Designing a nanobody against a green algal protein kinase

The site on this target, a non-specific serine/threonine protein kinase from core chlorophytes (possibly a single domain), poses a mixed chemical problem. A helix and neighbouring strands present oily side chains among charged ones, along with exposed backbone. A binder has to cover the oily surface while satisfying the polar groups around it.

Target: MVKQRMGSVDVAGEVACLRERVVGLRLANLYDLNSKTYVLKLAKSGSEGEKVFLLLESGSRLHTVQVIRDKPDAPSNFCLKLRKHLRTRRLEGVRQLGVDRVVDFTFGAGDTAYHLILEMYAQM

Starting nanobody: DVQLVESGGGLVQPGGSLRLSCAASESSFNNGAQAWYRQGPGEQRELVAVIGSYKLIIYADSVKGRFTISRDNAKNMVYLLMSNLRPEDTAVYYCNREGKKPWGQGTQVTVSS

Modelled complex:
Amino acid sequence: MVKQRMGSVDVAGEVACLRERVVGLRLANLYDLNSKTYVLKLAKSGSEGEKVFLLLESGSRLHTVQVIRDKPDAPSNFCLKLRKHLRTRRLEGVRQLGVDRVVDFTFGAGDTAYHLILEMYAQM
Amino acid sequence: DVQLVESGGGLVQPGGSLRLSCAASESSFNNGAQAWYRQGPGEQRELVAVIGSYKLIIYADSVKGRFTISRDNAKNMVYLLMSNLRPEDTAVYYCNREGKKPWGQGTQVTVSS
Repeated sequence: MVKQRMGSVDVAGEVACLRERVVGLRLANLYDLNSKTYVLKLAKSGSEGEKVFLLLESGSRLHTVQVIRDKPDAPSNFCLKLRKHLRTRRLEGVRQLGVDRVVDFTFGAGDTAYHLILEMYAQM
Repeated sequence: DVQLVESGGGLVQPGGSLRLSCAASESSFNNGAQAWYRQGPGEQRELVAVIGSYKLIIYADSVKGRFTISRDNAKNMVYLLMSNLRPEDTAVYYCNREGKKPWGQGTQVTVSS
């Protein structure tokens, strides 16, 4: 079966589930698997060994995974830039922007917070 | 090797809009992320937004909901549409792939009544 893109209702459901599981965790690291697929490694502060891997596929899907497979030996320059600004920040929120297939991940609080925006619609 | 030229700045009133442009020479445009930075008077240069090749975007909280980064691959252009501008958005705006030297001259945005 060819994987289907998530619709707006699918996004709403996934965001609701993720919010309870991942809000409050810190971004331990970020990996690019390819130019449109990224994995966030999220971990609790002060909690050894407990990690959540969140797969973001631009234009397609968003869900947890159990392992990172086929990780490149070196991250892309884009991945390094994302790490520079997002790593160690607490994930403060996950929300769908209206009814669009767009998810906002808020890292950090106050003036230094950043919003990572995942667009899941086909338009490039 | 890749030349980035910023343009589109100016003087606007609070609440106004501007569209900044970043023209890249023809090299590996589709292979690289593009970013906008800004530096206000006496401040360090800070990240405003990053756009990747494939629909993953970062915005600083201070501009989220007001600024939109976009790219036009056919024209090798990156844009920053700035709306609902505030005096604290006053800065020289730079586009840059790596967040490192060399920097362009930037484009001045001044938000003042």

Numbering is sequential along each chain, not by an antibody scheme. Structures and outcomes here all come from computer prediction, with nothing measured in a lab.

The nanobody's CDR2 loop pairs its backbone with the target strand from His115 to Glu119, while CDR1, CDR3 and framework residues meet the helix from Asn77 to Leu86. Every swap is in the nanobody, and each variant is built on and compared with the running best, initially the starting design.

Ala33Leu/Tyr59Asp changes an alanine resting on the target's Phe78 and a tyrosine that covers its Ile117 and pairs backbones with His115. The variant ranks lower. The nanobody docks differently, with Leu33 on the target's His115 and Ile117 and Asp59 grazing Ser58. Either swap could have unsettled the original fit.

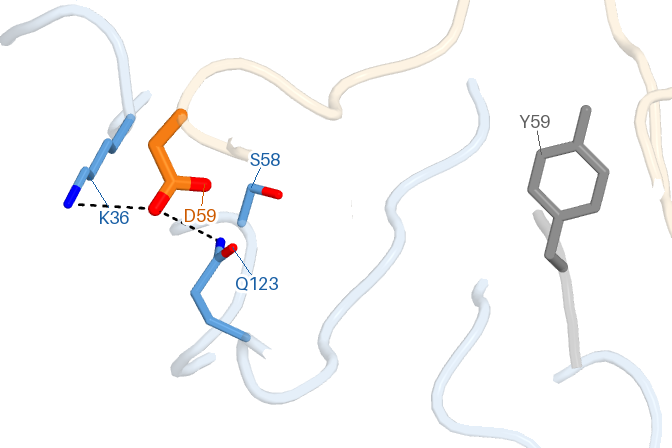
Tyr59Asp near the target's Lys36, Ser58 and Gln123, with the old binder laid onto the new pose (old side chain gray, new orange, target residues blue). Each close-up shows one of several predicted models, with close polar atoms joined by dashes; only those that persist from model to model count as bonds in the text.

In Tyr54Arg/Ile58Val, the tyrosine lies against the target's Lys36 and Ser58, and the isoleucine against its Leu82, Leu86 and Tyr114. Predicted binding is about the same. Arg54 keeps Lys36 but loses Ser58, and Val58 trades Leu86 for Leu116. A long side chain at 54 and an oily one at 58 may preserve enough of the fit.

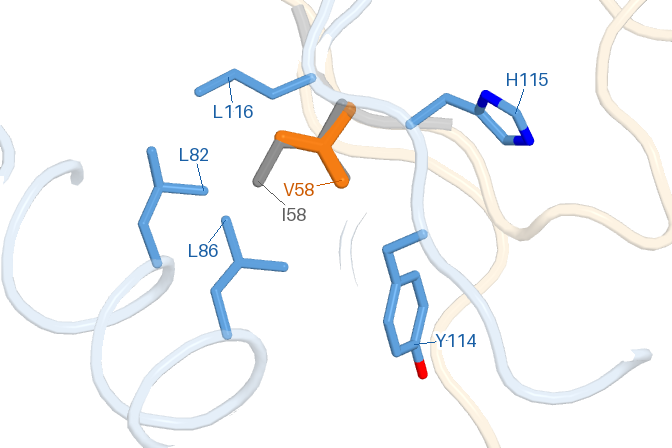
Ile58Val beside the target's Leu82, Leu86, Tyr114 and Leu116.

Ile51Pro/Gly52Ser replaces an isoleucine with no steady target contact and a glycine that brushes the target's Phe78. The modelled interaction gets stronger, and this becomes the running best. Ser52 sits against Phe78, Pro51 grazes it, and the nanobody's Ala33 and Ala35 gain contacts with the helix. Serine may fill a small gap and proline may stiffen the loop, but their shares cannot be separated.

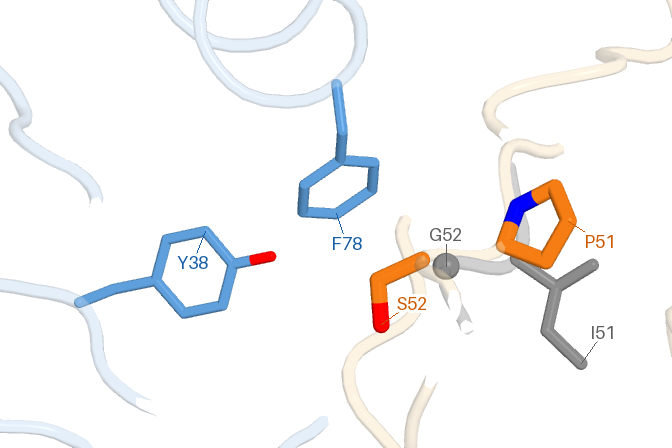
Ile51Pro/Gly52Ser beside the target's Tyr38 and Phe78.

Gly99Ser adds a side chain at a CDR3 position that has no lasting contact. This is a better predicted binder, and the swap is carried forward. Ser99 only skims the target's Lys84, which hardly explains the gain; a less flexible loop is one possibility.

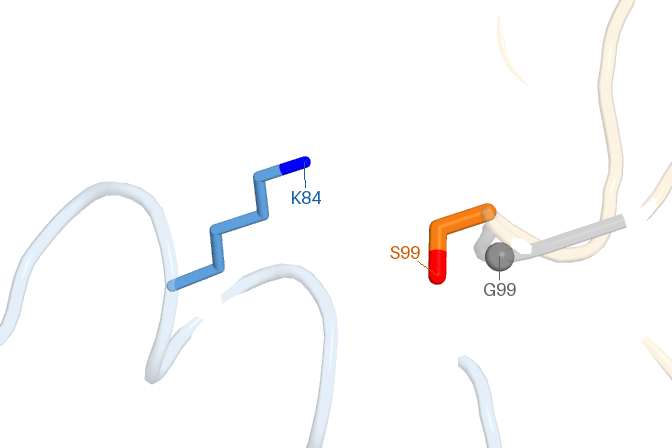
Gly99Ser near the target's Lys84.

Ser52Ile enlarges the residue lying against the target's Phe78. The variant ranks far lower. Ile52 meets the target's Tyr38 and Leu82 instead, and the nanobody's Ala35, Tyr37 and Val50 all lose hold of Lys81. The branched side chain probably wedges the nanobody away from the helix.

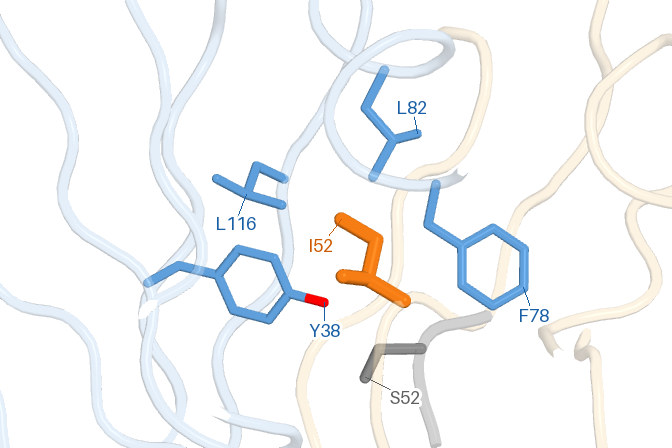
Ser52Ile among the target's Tyr38, Phe78, Leu82 and Leu116.

Leu56Pro alters a leucine nestled among the target's Tyr38, Phe78, Leu116 and Leu118. The result is expected to be a much weaker binder. No reliable binding arrangement emerges. Proline would probably leave this oily pocket underfilled and distort the paired backbone on either side.

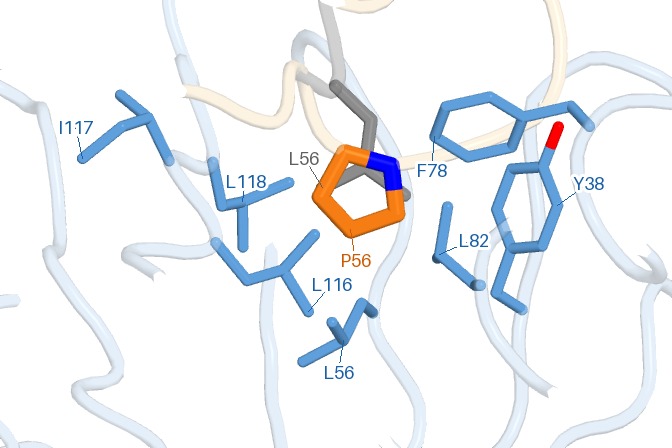
Leu56Pro laid onto the earlier design's pose, near the target's Tyr38, Phe78, Leu116 and Leu118.

Arg97Val acts on a CDR3 residue whose backbone hydrogen-bonds to the target's Lys81. The ranking holds roughly steady. Valine makes the same bond, so the arginine side chain seems dispensable.

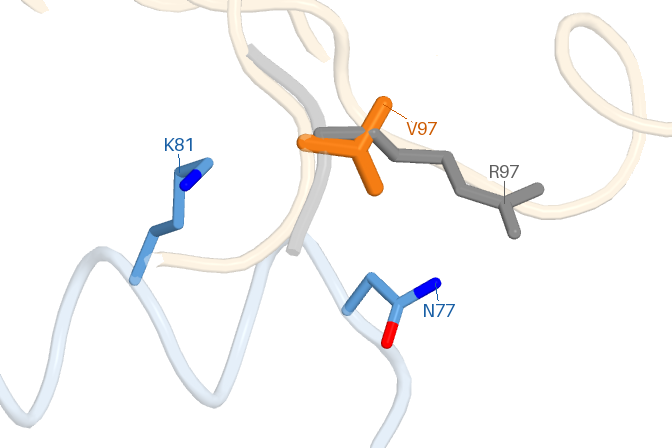
Arg97Val beside the target's Asn77 and Lys81.

Gly32Asn puts an amide on a CDR1 residue that makes no consistent contact. The modelled interaction hardly changes. Asn32 merely brushes the target's Phe78, apparently too lightly to matter.

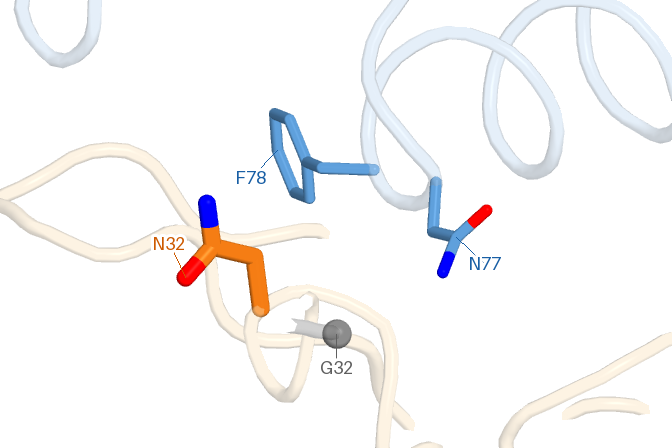
Gly32Asn near the target's Asn77 and Phe78.

Tyr54Ser removes the ring that lies along the target's Lys36 and Ser58, at a residue whose backbone also bonds to Ser58. This is expected to hurt badly. Ser54 makes only glancing contacts, and a new hydrogen bond from the nanobody's Ser99 to the target's Lys84 does not compensate. Since the earlier arginine variant held its rank, reach probably matters here more than an aromatic ring.

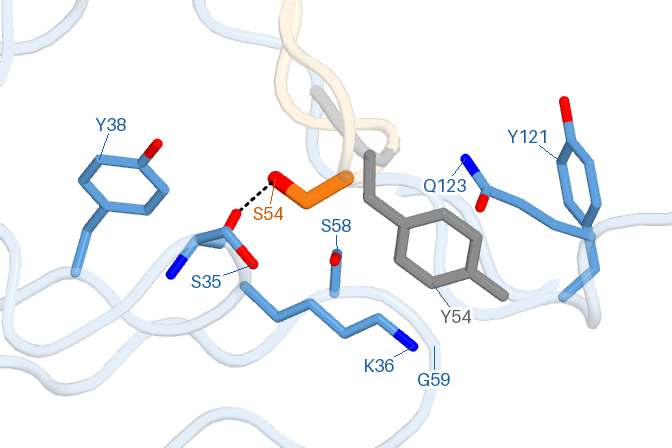
Tyr54Ser near the target's Ser35, Lys36, Tyr38 and Ser58.

Ile58Asp changes the side chain set among the target's Leu82, Leu86, Tyr114 and Leu116. It makes a far poorer predicted binder, with no dependable pose. The likely cost is burying a charge among oily groups that cannot replace the water around it.

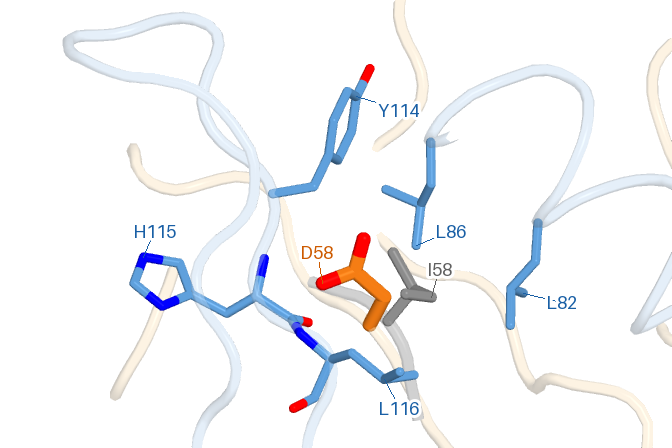
Ile58Asp laid onto the earlier design's pose, near the target's Leu82, Leu86, Tyr114 and Leu116.

Asn31Ser shortens a residue in light contact with the target's Asn77. The variant ranks about level. Serine touches Asn77 just as lightly, suggesting that this rim position contributes little.

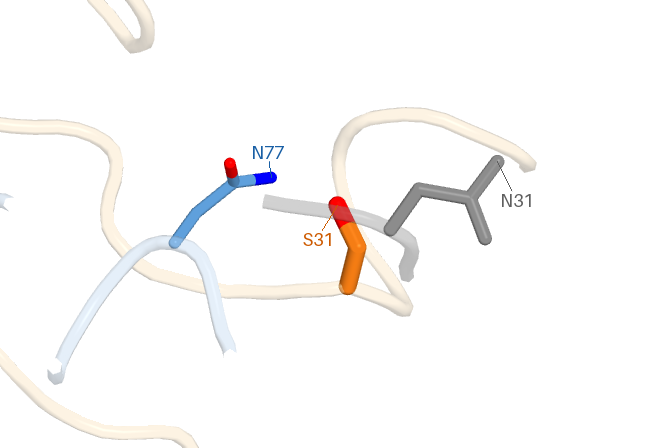
Asn31Ser near the target's Asn77.

Gly32Met/Leu56Ile combines a swap at the uninvolved glycine with one at the leucine held by the target's Tyr38, Phe78, Leu116 and Leu118. The modelled interaction gets much weaker. Met32 reaches the target's Asn77, and Ile56 keeps the pocket contacts and adds Ser58, but the nanobody's Ile58 loses the target's Leu86. Branching next to the backbone may shift the strand, though methionine could also be responsible.

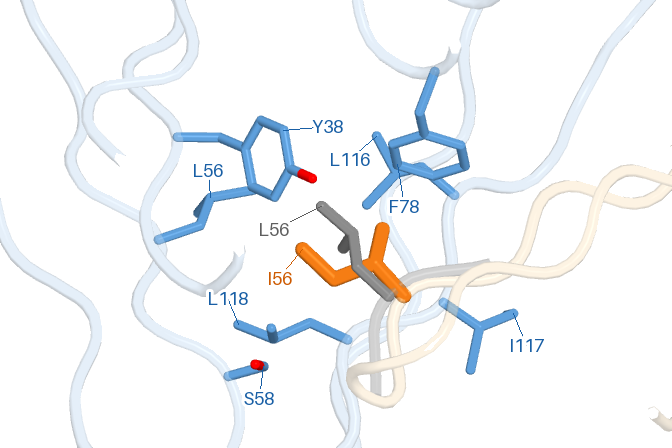
Leu56Ile among the target's Tyr38, Ser58, Phe78, Leu116 and Leu118.

Gly32Tyr/Ile58Leu pairs the same glycine with the isoleucine that contacts the target's Leu82, Leu86, Tyr114 and Leu116. The variant ranks higher and takes over as the running best. Leu58 keeps those partners, Tyr32 leans on the target's Asn77, and the backbone of the nanobody's Ala33 bonds to Asn77, although its Tyr37 loses a hydrogen bond to Lys81. The gain could come from covering Asn77, from a snugger leucine, or from both.

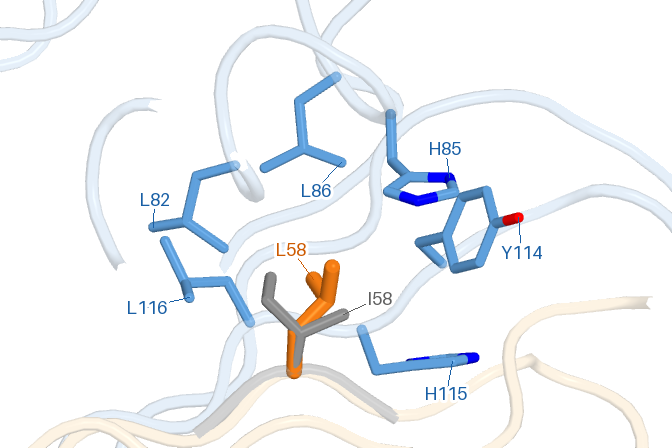
Ile58Leu among the target's Leu82, Leu86, Tyr114 and Leu116.

In Ala33His/Ile57Leu, the alanine bonds to the target's Asn77 and fits against Phe78 and Lys81, while the isoleucine pairs backbones with Ile117. The pair is expected to hurt. Leu57 keeps the pairing, but His33 only grazes Lys81, and the nanobody's Asp61 comes close to the target's like-charged Asp111. Crowding at 33 is the likelier cause, though it is not tested alone.

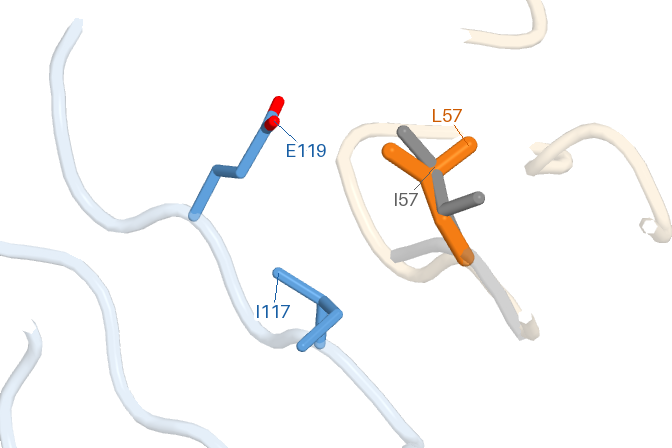
Ile57Leu beside the target's Ile117 and Glu119.

Lys55Arg exchanges a residue that pairs backbones with the target's Glu119 and lies along Glu119 and Tyr121. Predicted affinity stays much the same. Arg55 adds a salt bridge to Glu119 and a hydrogen bond to the Tyr121 backbone. Such bonds may gain little where water competes for them.

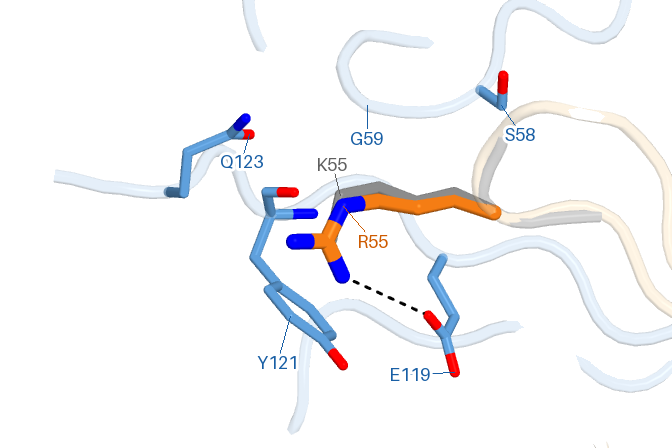
Lys55Arg beside the target's Glu119 and Tyr121.

Ile57Gln/Tyr59Ile changes residues that pair backbones with the target's Ile117 and His115 respectively, the tyrosine also covering Ile117. This is a poorer predicted binder. Both pairings survive and Gln57 touches Ile117, but Ile59 no longer does, and the nanobody's Ala33 loses the target's Asn77 and Phe78. Losing the tyrosine ring may matter, although glutamine could share the blame.

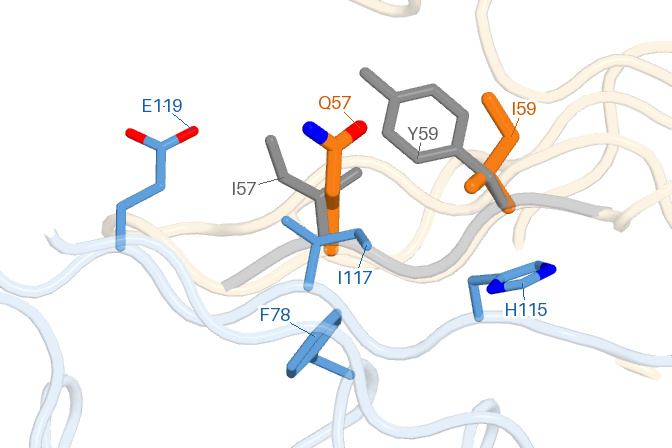
Ile57Gln/Tyr59Ile near the target's Phe78, His115, Ile117 and Glu119.

Tyr32Asp/Ile57Met replaces the tyrosine on the target's Asn77 and the isoleucine paired with its Ile117. The ranking barely moves. Asp32 makes only faint contacts and the nanobody's Ala33 loses its backbone bond to Asn77, while Met57 spreads over the target's Ile117 and Glu119. Losses and gains may cancel, or neither side chain may matter much.

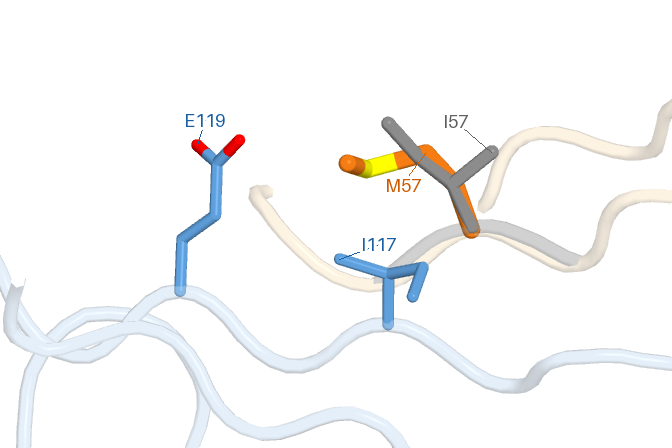
Ile57Met beside the target's Ile117 and Glu119.

The best design overall carries Gly32Tyr/Ile51Pro/Gly52Ser/Ile58Leu/Gly99Ser. It ranks far higher than the start, and its interface is predicted with confidence.

Final nanobody: DVQLVESGGGLVQPGGSLRLSCAASESSFNNYAQAWYRQGPGEQRELVAVPSSYKLILYADSVKGRFTISRDNAKNMVYLLMSNLRPEDTAVYYCNRESKKPWGQGTQVTVSS

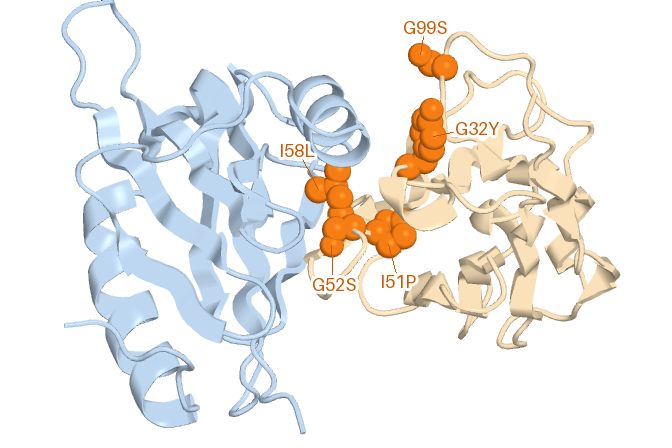
The final complex, with the target pale blue, the binder pale orange and the side chains that differ from the start as orange spheres.

The predictions favor a binder that pairs its backbone with the target's His115, Ile117 and Glu119 and fills the oily space between that strand and the helix. This means leucine at nanobody position 56, against the target's Tyr38, Phe78, Leu116 and Leu118, and an aliphatic residue at 58, against Leu82, Leu86, Tyr114 and Leu116. Position 54 seems to need a large side chain that reaches the target's Lys36, and position 52 a small one beside Phe78. Serine at 99 is favored for reasons the contacts leave unclear.

On evidence from paired swaps only, the predictions also favor keeping Ala33 and Tyr59 and adopting Pro51, while nanobody positions 32 and 57 appear to accept varied side chains. Positions 31, 55 and 97 tolerate the swaps tried. The changes to avoid are bulk at 52, a short side chain at 54, proline and possibly isoleucine at 56, and a buried charge at 58.